A minibinder against a cyanobacterial TonB C-terminal domain

The surface covered by the binder was a largely helical face of a TonB C-terminal domain-containing protein from Cyanophyceae, where leucines, isoleucines and a tyrosine lay among several arginines. The binder was a helical miniprotein of 72 residues.

Target sequence: MFEGDLGERLQTYVASLNLSQERISQLLTAIGQRLVYSDINTSDADYSQNLSQWQQAVRAETGLTTLTPEAAPTELSITYYQRACLSEEPGTAQVGVIVSPVGSPRREPVLLRSSGYGIVDAKALRTVADHQFPRGGEVKAYTVTLPAEVDHGASACLTADTVAQEARARGT

Starting binder sequence: MTDEEIIEVVENYYSEEPTEEQKEKAKKAIEAASVEQLEDLVKYADLRKIYMESDKKEKPPRSALKDLRRRR

Predicted starting complex, target first:
């Protein structure tokens, strides 16, 4: 059961649709892809490239031609609630954000380094977007480092086969 | 399956109990979807859940689907 990600309500809803076995299998495949680590945008080289591109875009858009990103003076983290086993532990996400002089984010944050999982990255972006940064009195560009951990709940994580069996049984 | 149908299916899932008409529409959309569209549906459902858990209670912007596609 995918509590926390798709949740018990999704399983009930999908079961109520009486989908063909082919569609159920394809949905299970799509759901399972969220549990597989991807190394896209995880390397130091990817980070450096994404940071450079972001800095250029920010300077062009704001007109602040000397704006230089700096590490945010804050500690944020992600807890990924997922009962199913992951193929690998999540890495640390890194996010770029522009804040106003009063510390509020001016724009949607940008992913600079992936944790390896799209949902963890999306949560990192939203966490930064909702955060109140220190009032610096000027526009700032921050990089935010968000380590991630997985919480499988009270028991051992569920294997992919167990998850698939439960979803197919509910779809009949 | 259109972007509007993806959003509707996910919103019905996270709302109160959907009507039989809404379920039949969702079934038809899912049965007609490509594999890539089913992947988009799952990704949007995850994103919508993150927004629901936020204190702001906002919905993802329409541009979020385009962003999800660009990342994969």
């Amino acid at each position: 059961m995918f509590e926390g990600d798709l949740g018990e309500r999704l399983q009930t809803y999908v079961a109520s649709l009486n989908l063909s076995q082919e569609r159920i299998s394809q949905l299970l495949t799509a759901i399972g892809q969220r549990l597989v680590y991807s190394d896209i945008n995880t390397s130091d080289a990817d980070y450096s490239q994404n940071l450079s591109q972001w800095q250029q875009a920010v300077r062009a858009e704001t007109g602040l031609t000397t704006l230089t990103p700096e590490a945010a003076p804050t500690e944020l983290s992600i807890t990924y609630y997922q009962r199913a086993c992951l193929s690998e532990e999540p890495g640390t996400a890194q996010v770029g954000v522009i804040v106003s002089p009063v510390g509020s984010p001016r724009r949607e944050p940008v992913l600079l380094r992936s944790s390896g999982y799209g949902i963890v990255d999306a949560k990192a972006l939203r966490t930064v977007a909702d955060h109140q940064f220190p009032r610096g009195g000027e526009v700032k560009a921050y990089t935010v480092t968000l380590p991630a951990e997985v919480d499988h709940g009270a028991s051992a994580c569920l294997t992919a086969d167990t998850v698939a069996q439960e979803a197919r049984a509910r779809g009949t | 399956m259109t972007d509007e149908e993806i959003i509707e299916v996910v919103e019905n899932y996270y709302s109160e109990e959907p009507t039989e008409e809404q379920k039949e529409k969702a079934k038809k959309a899912i049965e007609a979807a490509s594999v890539e569209q089913l992947e988009d549906l799952v990704k949007y459902a995850d994103l919508r859940k993150i927004y629901m858990e936020s204190d702001k209670k906002e919905k993802p912007p329409r541009s979020a689907l385009k962003d999800l596609r660009r990342r994969r």

At the outset, the binder's first two helices lay over target R9, L10, Y13, L17, L19 and R23. Its third helix ran from target Q26 past R34 to I119 and R126, and the following loop reached target D130. All structures were computed, and each effect came from comparing modelled interfaces, with nothing measured. Every variant was built on and judged against the template, the best design up to that point.

(1) Y14V/K49Q/S54I changed binder residues that hydrogen-bonded to target R9 (through the backbone of Y14), the backbone of target G4, and target D130, respectively. The variant was predicted to bind about as well, and the template was kept. V14 only grazed the target, Q49 lay against target F2 and L6, and I54 against target R126 and D130. New packing may have offset the lost hydrogen bonds.

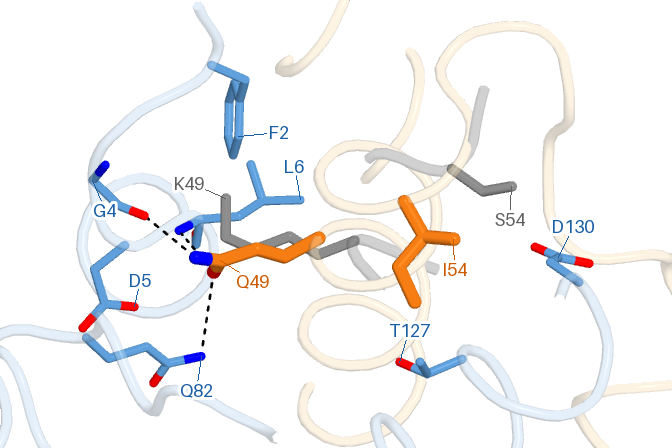
K49Q and S54I near target F2, G4, D5, L6 and D130, with old side chains gray, new ones orange and target residues blue. Only one of the repeated predictions is pictured each time, with dashes for its possible hydrogen bonds; the discussion ignores those that don't recur across predictions.

(2) K23L/K27I/E31I made three charged positions in the binder's second helix hydrophobic. Both lysines had rested on target L17, K27 also bonding to the backbone of target N18, while E31 had touched target L19 and R23 and hydrogen-bonded to target S20. With these changes, the predicted affinity fell sharply, and they were dropped. The binder could not be placed reliably, so no new contacts could be read. Losing the polar groups at positions 27 and 31 was a possible cause.

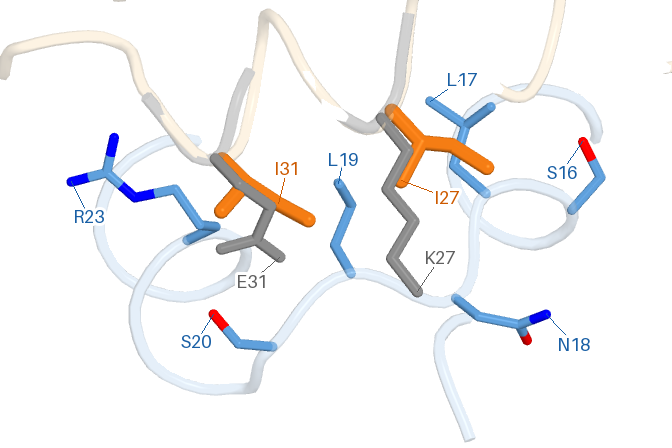
E31I and K27I, laid onto the template's pose, near target L17, N18, L19, S20 and R23.

(3) I30F/E31K/D46E altered binder I30 and E31, both against target L19 and R23, and D46, which formed a salt bridge with target R34. According to the prediction, this made the binder worse at holding the target, and the template stood. F30 reached target L17 and E46 kept the salt bridge, but K31 made little contact and binder K27 lost its bond to target N18. Placing a positive charge beside target R23 was a plausible liability, though it was not tested alone here.

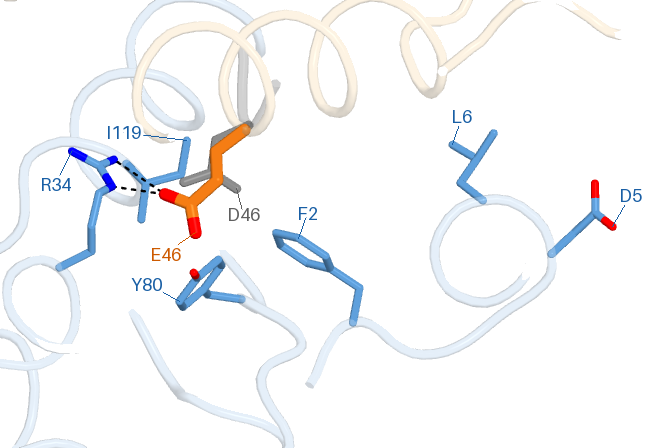
D46E among target F2, D5, L6, R34 and I119.

(4) L38F/A45R/L47F enlarged three side chains of the binder's third helix. L38 had sat against target Q26 and L27, whereas A45 only brushed target L6, and L47 target I119 and A122. The variant was predicted to be a far weaker binder than the template and was set aside. No dependable pose emerged. Crowding was conceivable, but could not be traced to any one change.

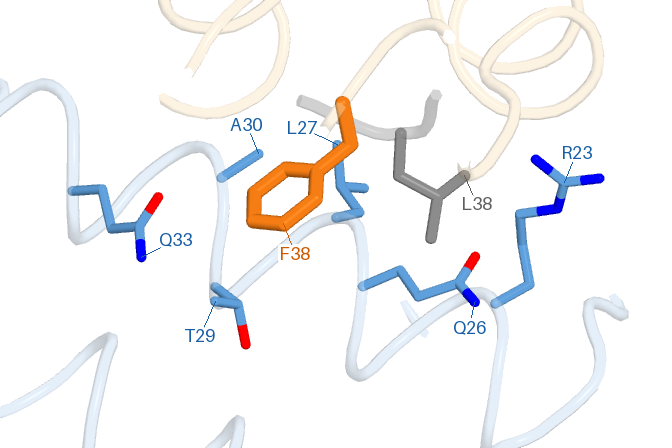
L38F near target R23, Q26, L27 and A30.

(5) N12S shortened a residue of the binder's first helix that had only skimmed target Y13. The N12S variant was predicted to bind better and became the template. S12 hydrogen-bonded to target Y13, and the design gained even though binder E31 lost a bond to target S20. The shorter serine probably placed its hydroxyl at a distance that suited the tyrosine better than the asparagine amide had.

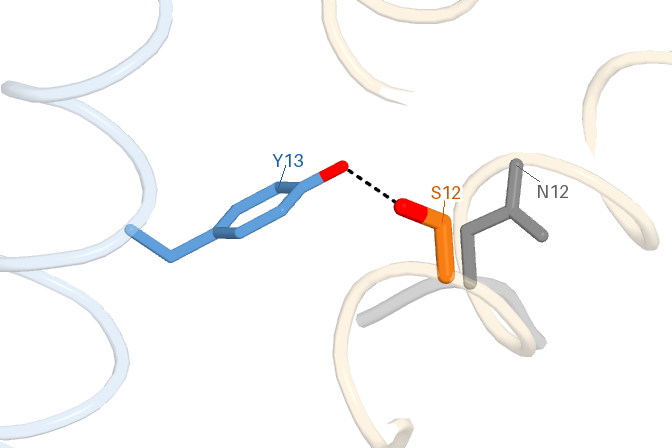
N12S beside target Y13.

(6) K23L/K43R replaced binder K23, which lay on target L17, and K43, which had no persistent partner. With this pair, the computed affinity rose, and both changes were carried forward. L23 spread across target Y13, S16 and L17, and the backbone of binder V9 gained a hydrogen bond to target Y13, while R43 found no steady contact. Leucine seemed suited to this nonpolar patch, although the pair was never separated. Its presence in variant 2 suggested that the trouble there had involved the accompanying changes.

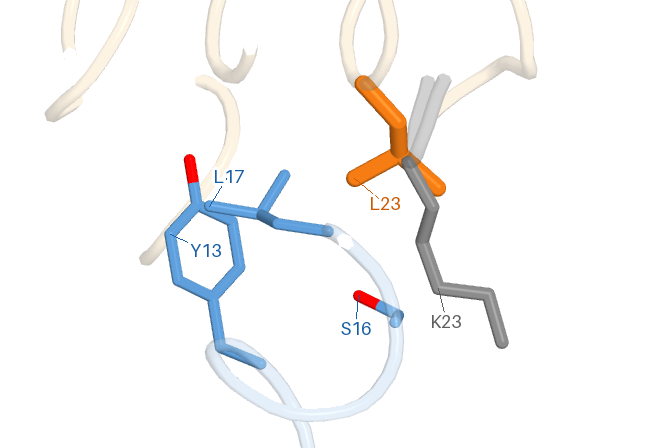
K23L beside target Y13, S16 and L17.

(7) Y13F/E31K/E58R removed the hydroxyl of binder Y13, which lay against target M1, R9, L10 and Y13, and reversed two charges. Binder E31 now only grazed target L19 and R23, while E58 formed a salt bridge with target R126. The prediction made this binder worse at holding the target, so it was not kept. F13 preserved most of the tyrosine's contacts. R58 paired with target D130 but sat close to the like charge of target R126, and binder K27 again lost its bond to target N18. The charge reversals were the likelier cause.

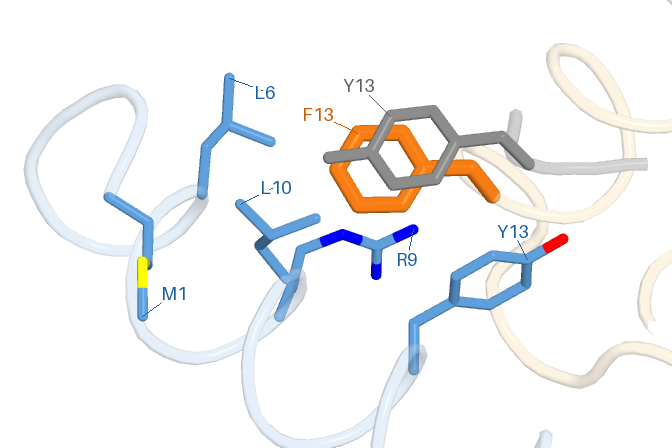
Y13F among target M1, L6, R9, L10 and Y13.

(8) Y14W/I50Y put larger rings in place of binder Y14, in light contact with target M1 and R9, and I50, which nestled among target I119, A122, K123 and R126. The variant was a much weaker binder in the model, and the template was retained. W14 lay against target R9, but Y50 kept only target K123, and binder S54 lost its bond to target D130. The tyrosine probably did not fit the site that the compact, branched isoleucine had filled.

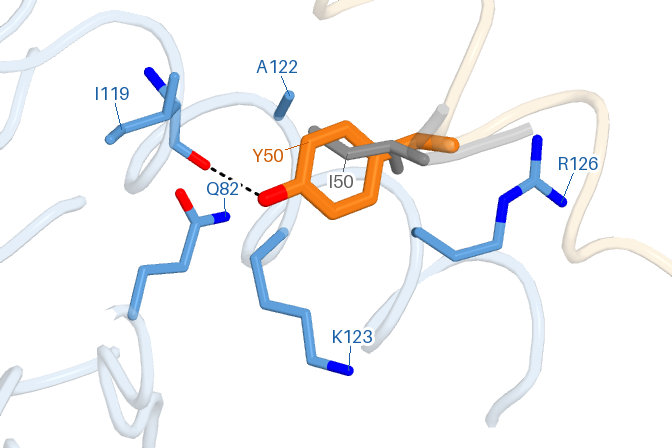
I50Y near target I119, A122, K123 and R126.

(9) L47F/I50L/E58N changed binder L47, which just reached target A122, together with I50 and E58, both of which engaged target R126. This variant was predicted to bind far worse and was discarded. F47 settled on target A122, and L50 kept target I119, A122 and K123, but neither L50 nor N58 held R126. Losing both packing and charge pairing at that arginine offered the simplest explanation.

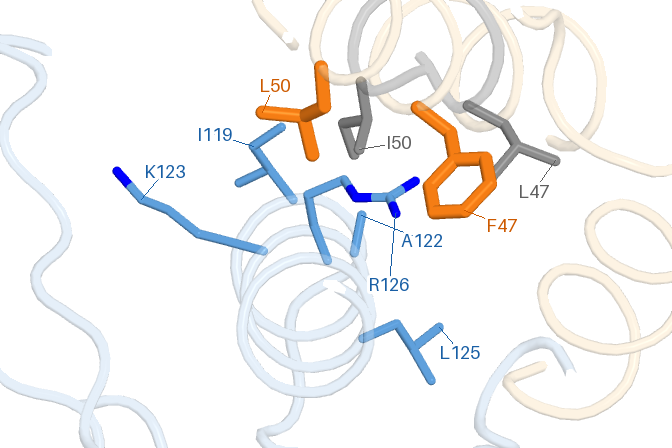
I50L and L47F near target I119, A122, K123, L125 and R126.

(10) Y13R/D46E/R72A replaced the binder's ring on target M1, R9, L10 and Y13, its aspartate paired with target R34, and a terminal arginine that brushed target I40. The predicted affinity fell steeply, leaving the template in place. The pose shifted, R13 lost target M1 and L10, and A72 had no steady partner. E46 kept the salt bridge, but neither it nor binder V42 packed against target R34 any longer. An arginine was probably a poor substitute for a ring between a leucine and the positive target R9, though the other changes may have contributed.

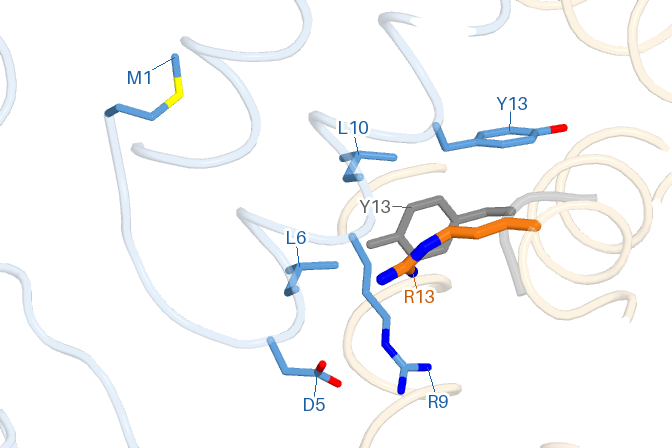
Y13R among target M1, R9, L10 and Y13.

(11) E31R reversed the charge of the binder glutamate lying loosely beside target L19 and R23. According to the prediction, it made the binder worse at holding the target, and it was not adopted. The backbone of R31 hydrogen-bonded to target R23, but binder K27 lost its bond to target N18, as in both E31K variants. This single change suggested that an acid near target R23 was useful even without close contact.

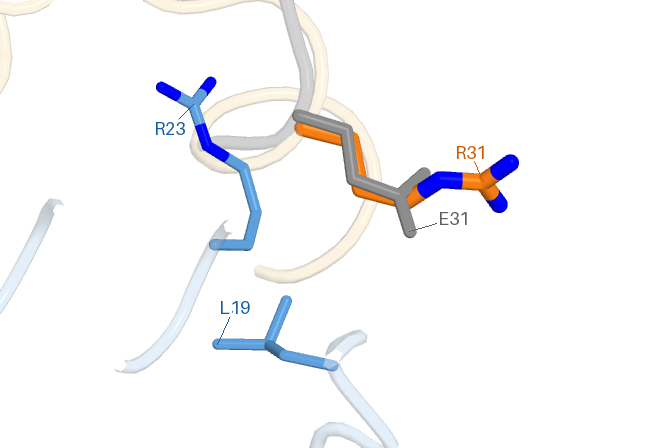
E31R beside target L19 and R23.

(12) S15N altered a binder loop residue at the fringe of target R9. In predicted binding, the variant was about the same as the template, which was kept. N15 was just as peripheral, so exchanging one small polar group for another apparently mattered little.

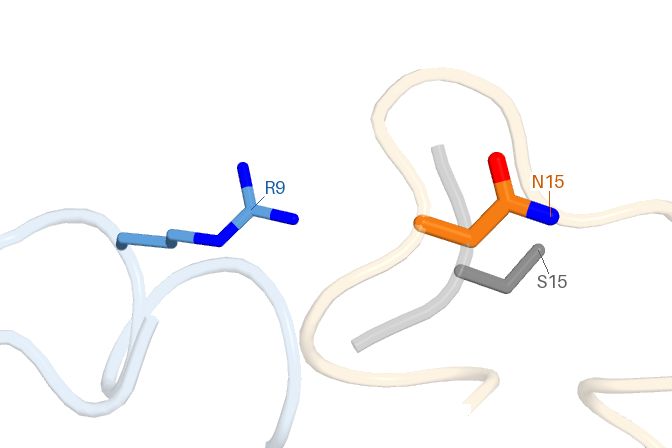
S15N near target R9.

(13) Y51I removed a binder ring that rested on target R126. The variant was predicted to bind worse and was left behind. I51 scarcely reached the arginine, binder E58 lost its salt bridge to it, and binder S54 lost its bond to target D130. The flat ring had probably supported the arginine and helped position the neighbouring binder loop.

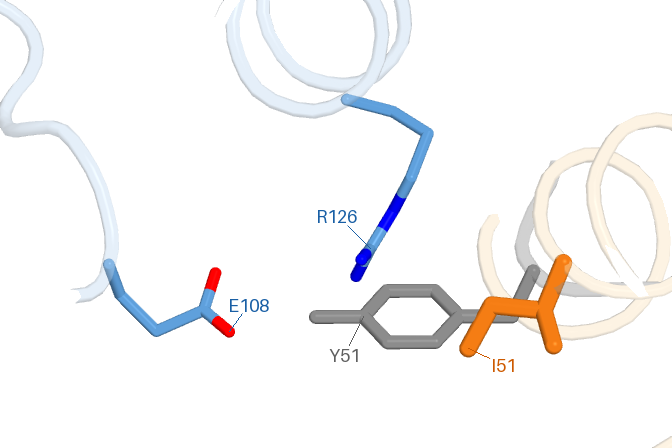
Y51I near target E108 and R126.

(14) S12I/A26W/E31W introduced bulky hydrophobic groups at binder S12, hydrogen-bonded to target Y13, at A26, loosely near target Y13 and L17, and at E31, near target L19 and R23. The computed affinity dropped greatly, and the template stayed. No trustworthy pose remained to inspect. Loss of the serine hydroxyl, loss of the acid and crowding by the tryptophans were all possible causes.

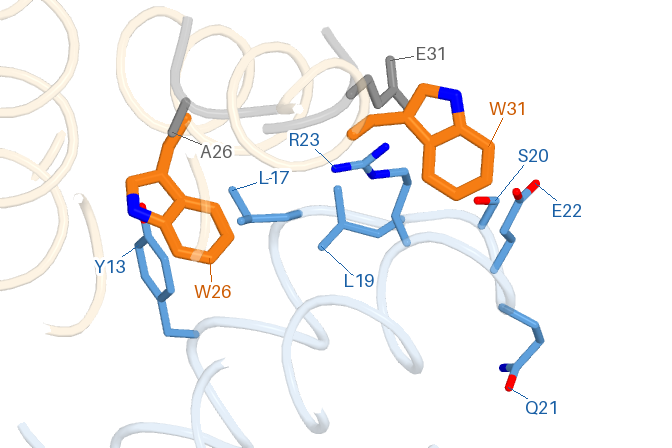
E31W and A26W, laid onto the template's pose, near target Y13, L17, L19, S20 and R23.

(15) Y13F/L47F/L68I changed binder Y13, on target M1, R9, L10 and Y13, along with L47, at the edge of target A122, and L68, which had no lasting contact. According to the prediction, this made the binder better at holding the target, and it became the template. F13 exchanged target M1 for L6, and F47 covered target A122 and L125, while I68 remained without a partner. Binder R70 and R71 gained hydrogen bonds to target N50 and the backbone of target G116, although binder S54 lost its bond to target D130. Fuller hydrophobic packing may have helped, but no change was isolated. Both phenylalanines had appeared in poorer variants, whose other changes now looked more suspect.

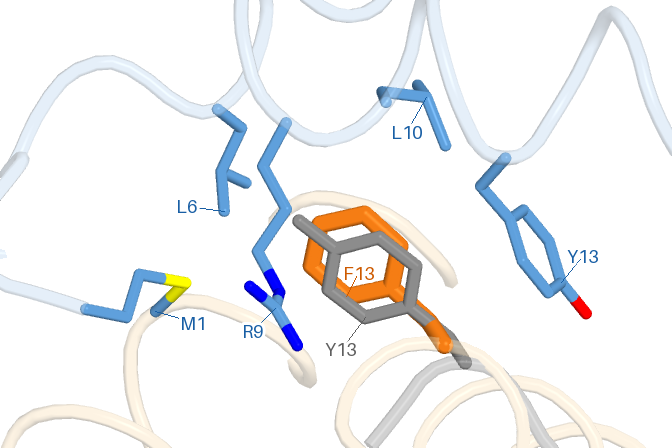
Y13F against target M1, L6, R9, L10 and Y13.

The best design overall carried N12S/Y13F/K23L/K43R/L47F/L68I. It had a confidently modelled interface and was predicted to bind far better than the starting design.

Final binder sequence: MTDEEIIEVVESFYSEEPTEEQLEKAKKAIEAASVEQLEDLVRYADFRKIYMESDKKEKPPRSALKDIRRRR

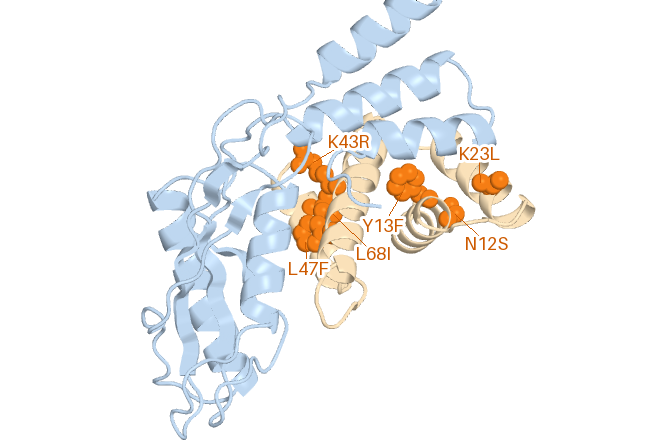
The final complex, with the target pale blue, the binder pale orange and side chains that differ from the start as orange spheres.

The predictions favored a binder that covered this target's nonpolar patches while respecting its arginines. Around target L10, Y13 and L17, that meant a small hydrogen-bonding side chain at binder position 12, an aromatic ring at 13 and leucine at 23. Around target I119, A122, L125 and R126, it meant phenylalanine at binder position 47, isoleucine at 50 and tyrosine at 51. Acidic side chains at binder positions 31, 46 and 58 complemented target R23, R34 and R126. Only the preferences at binder positions 12, 31 and 51 rested on single changes, and the rest were inferred from combinations. The modelled results argued against positive charges at binder positions 13, 31 and 58, against replacing binder I50 or Y51, and against trading the polar residues of the binder's second helix wholesale for hydrophobic bulk.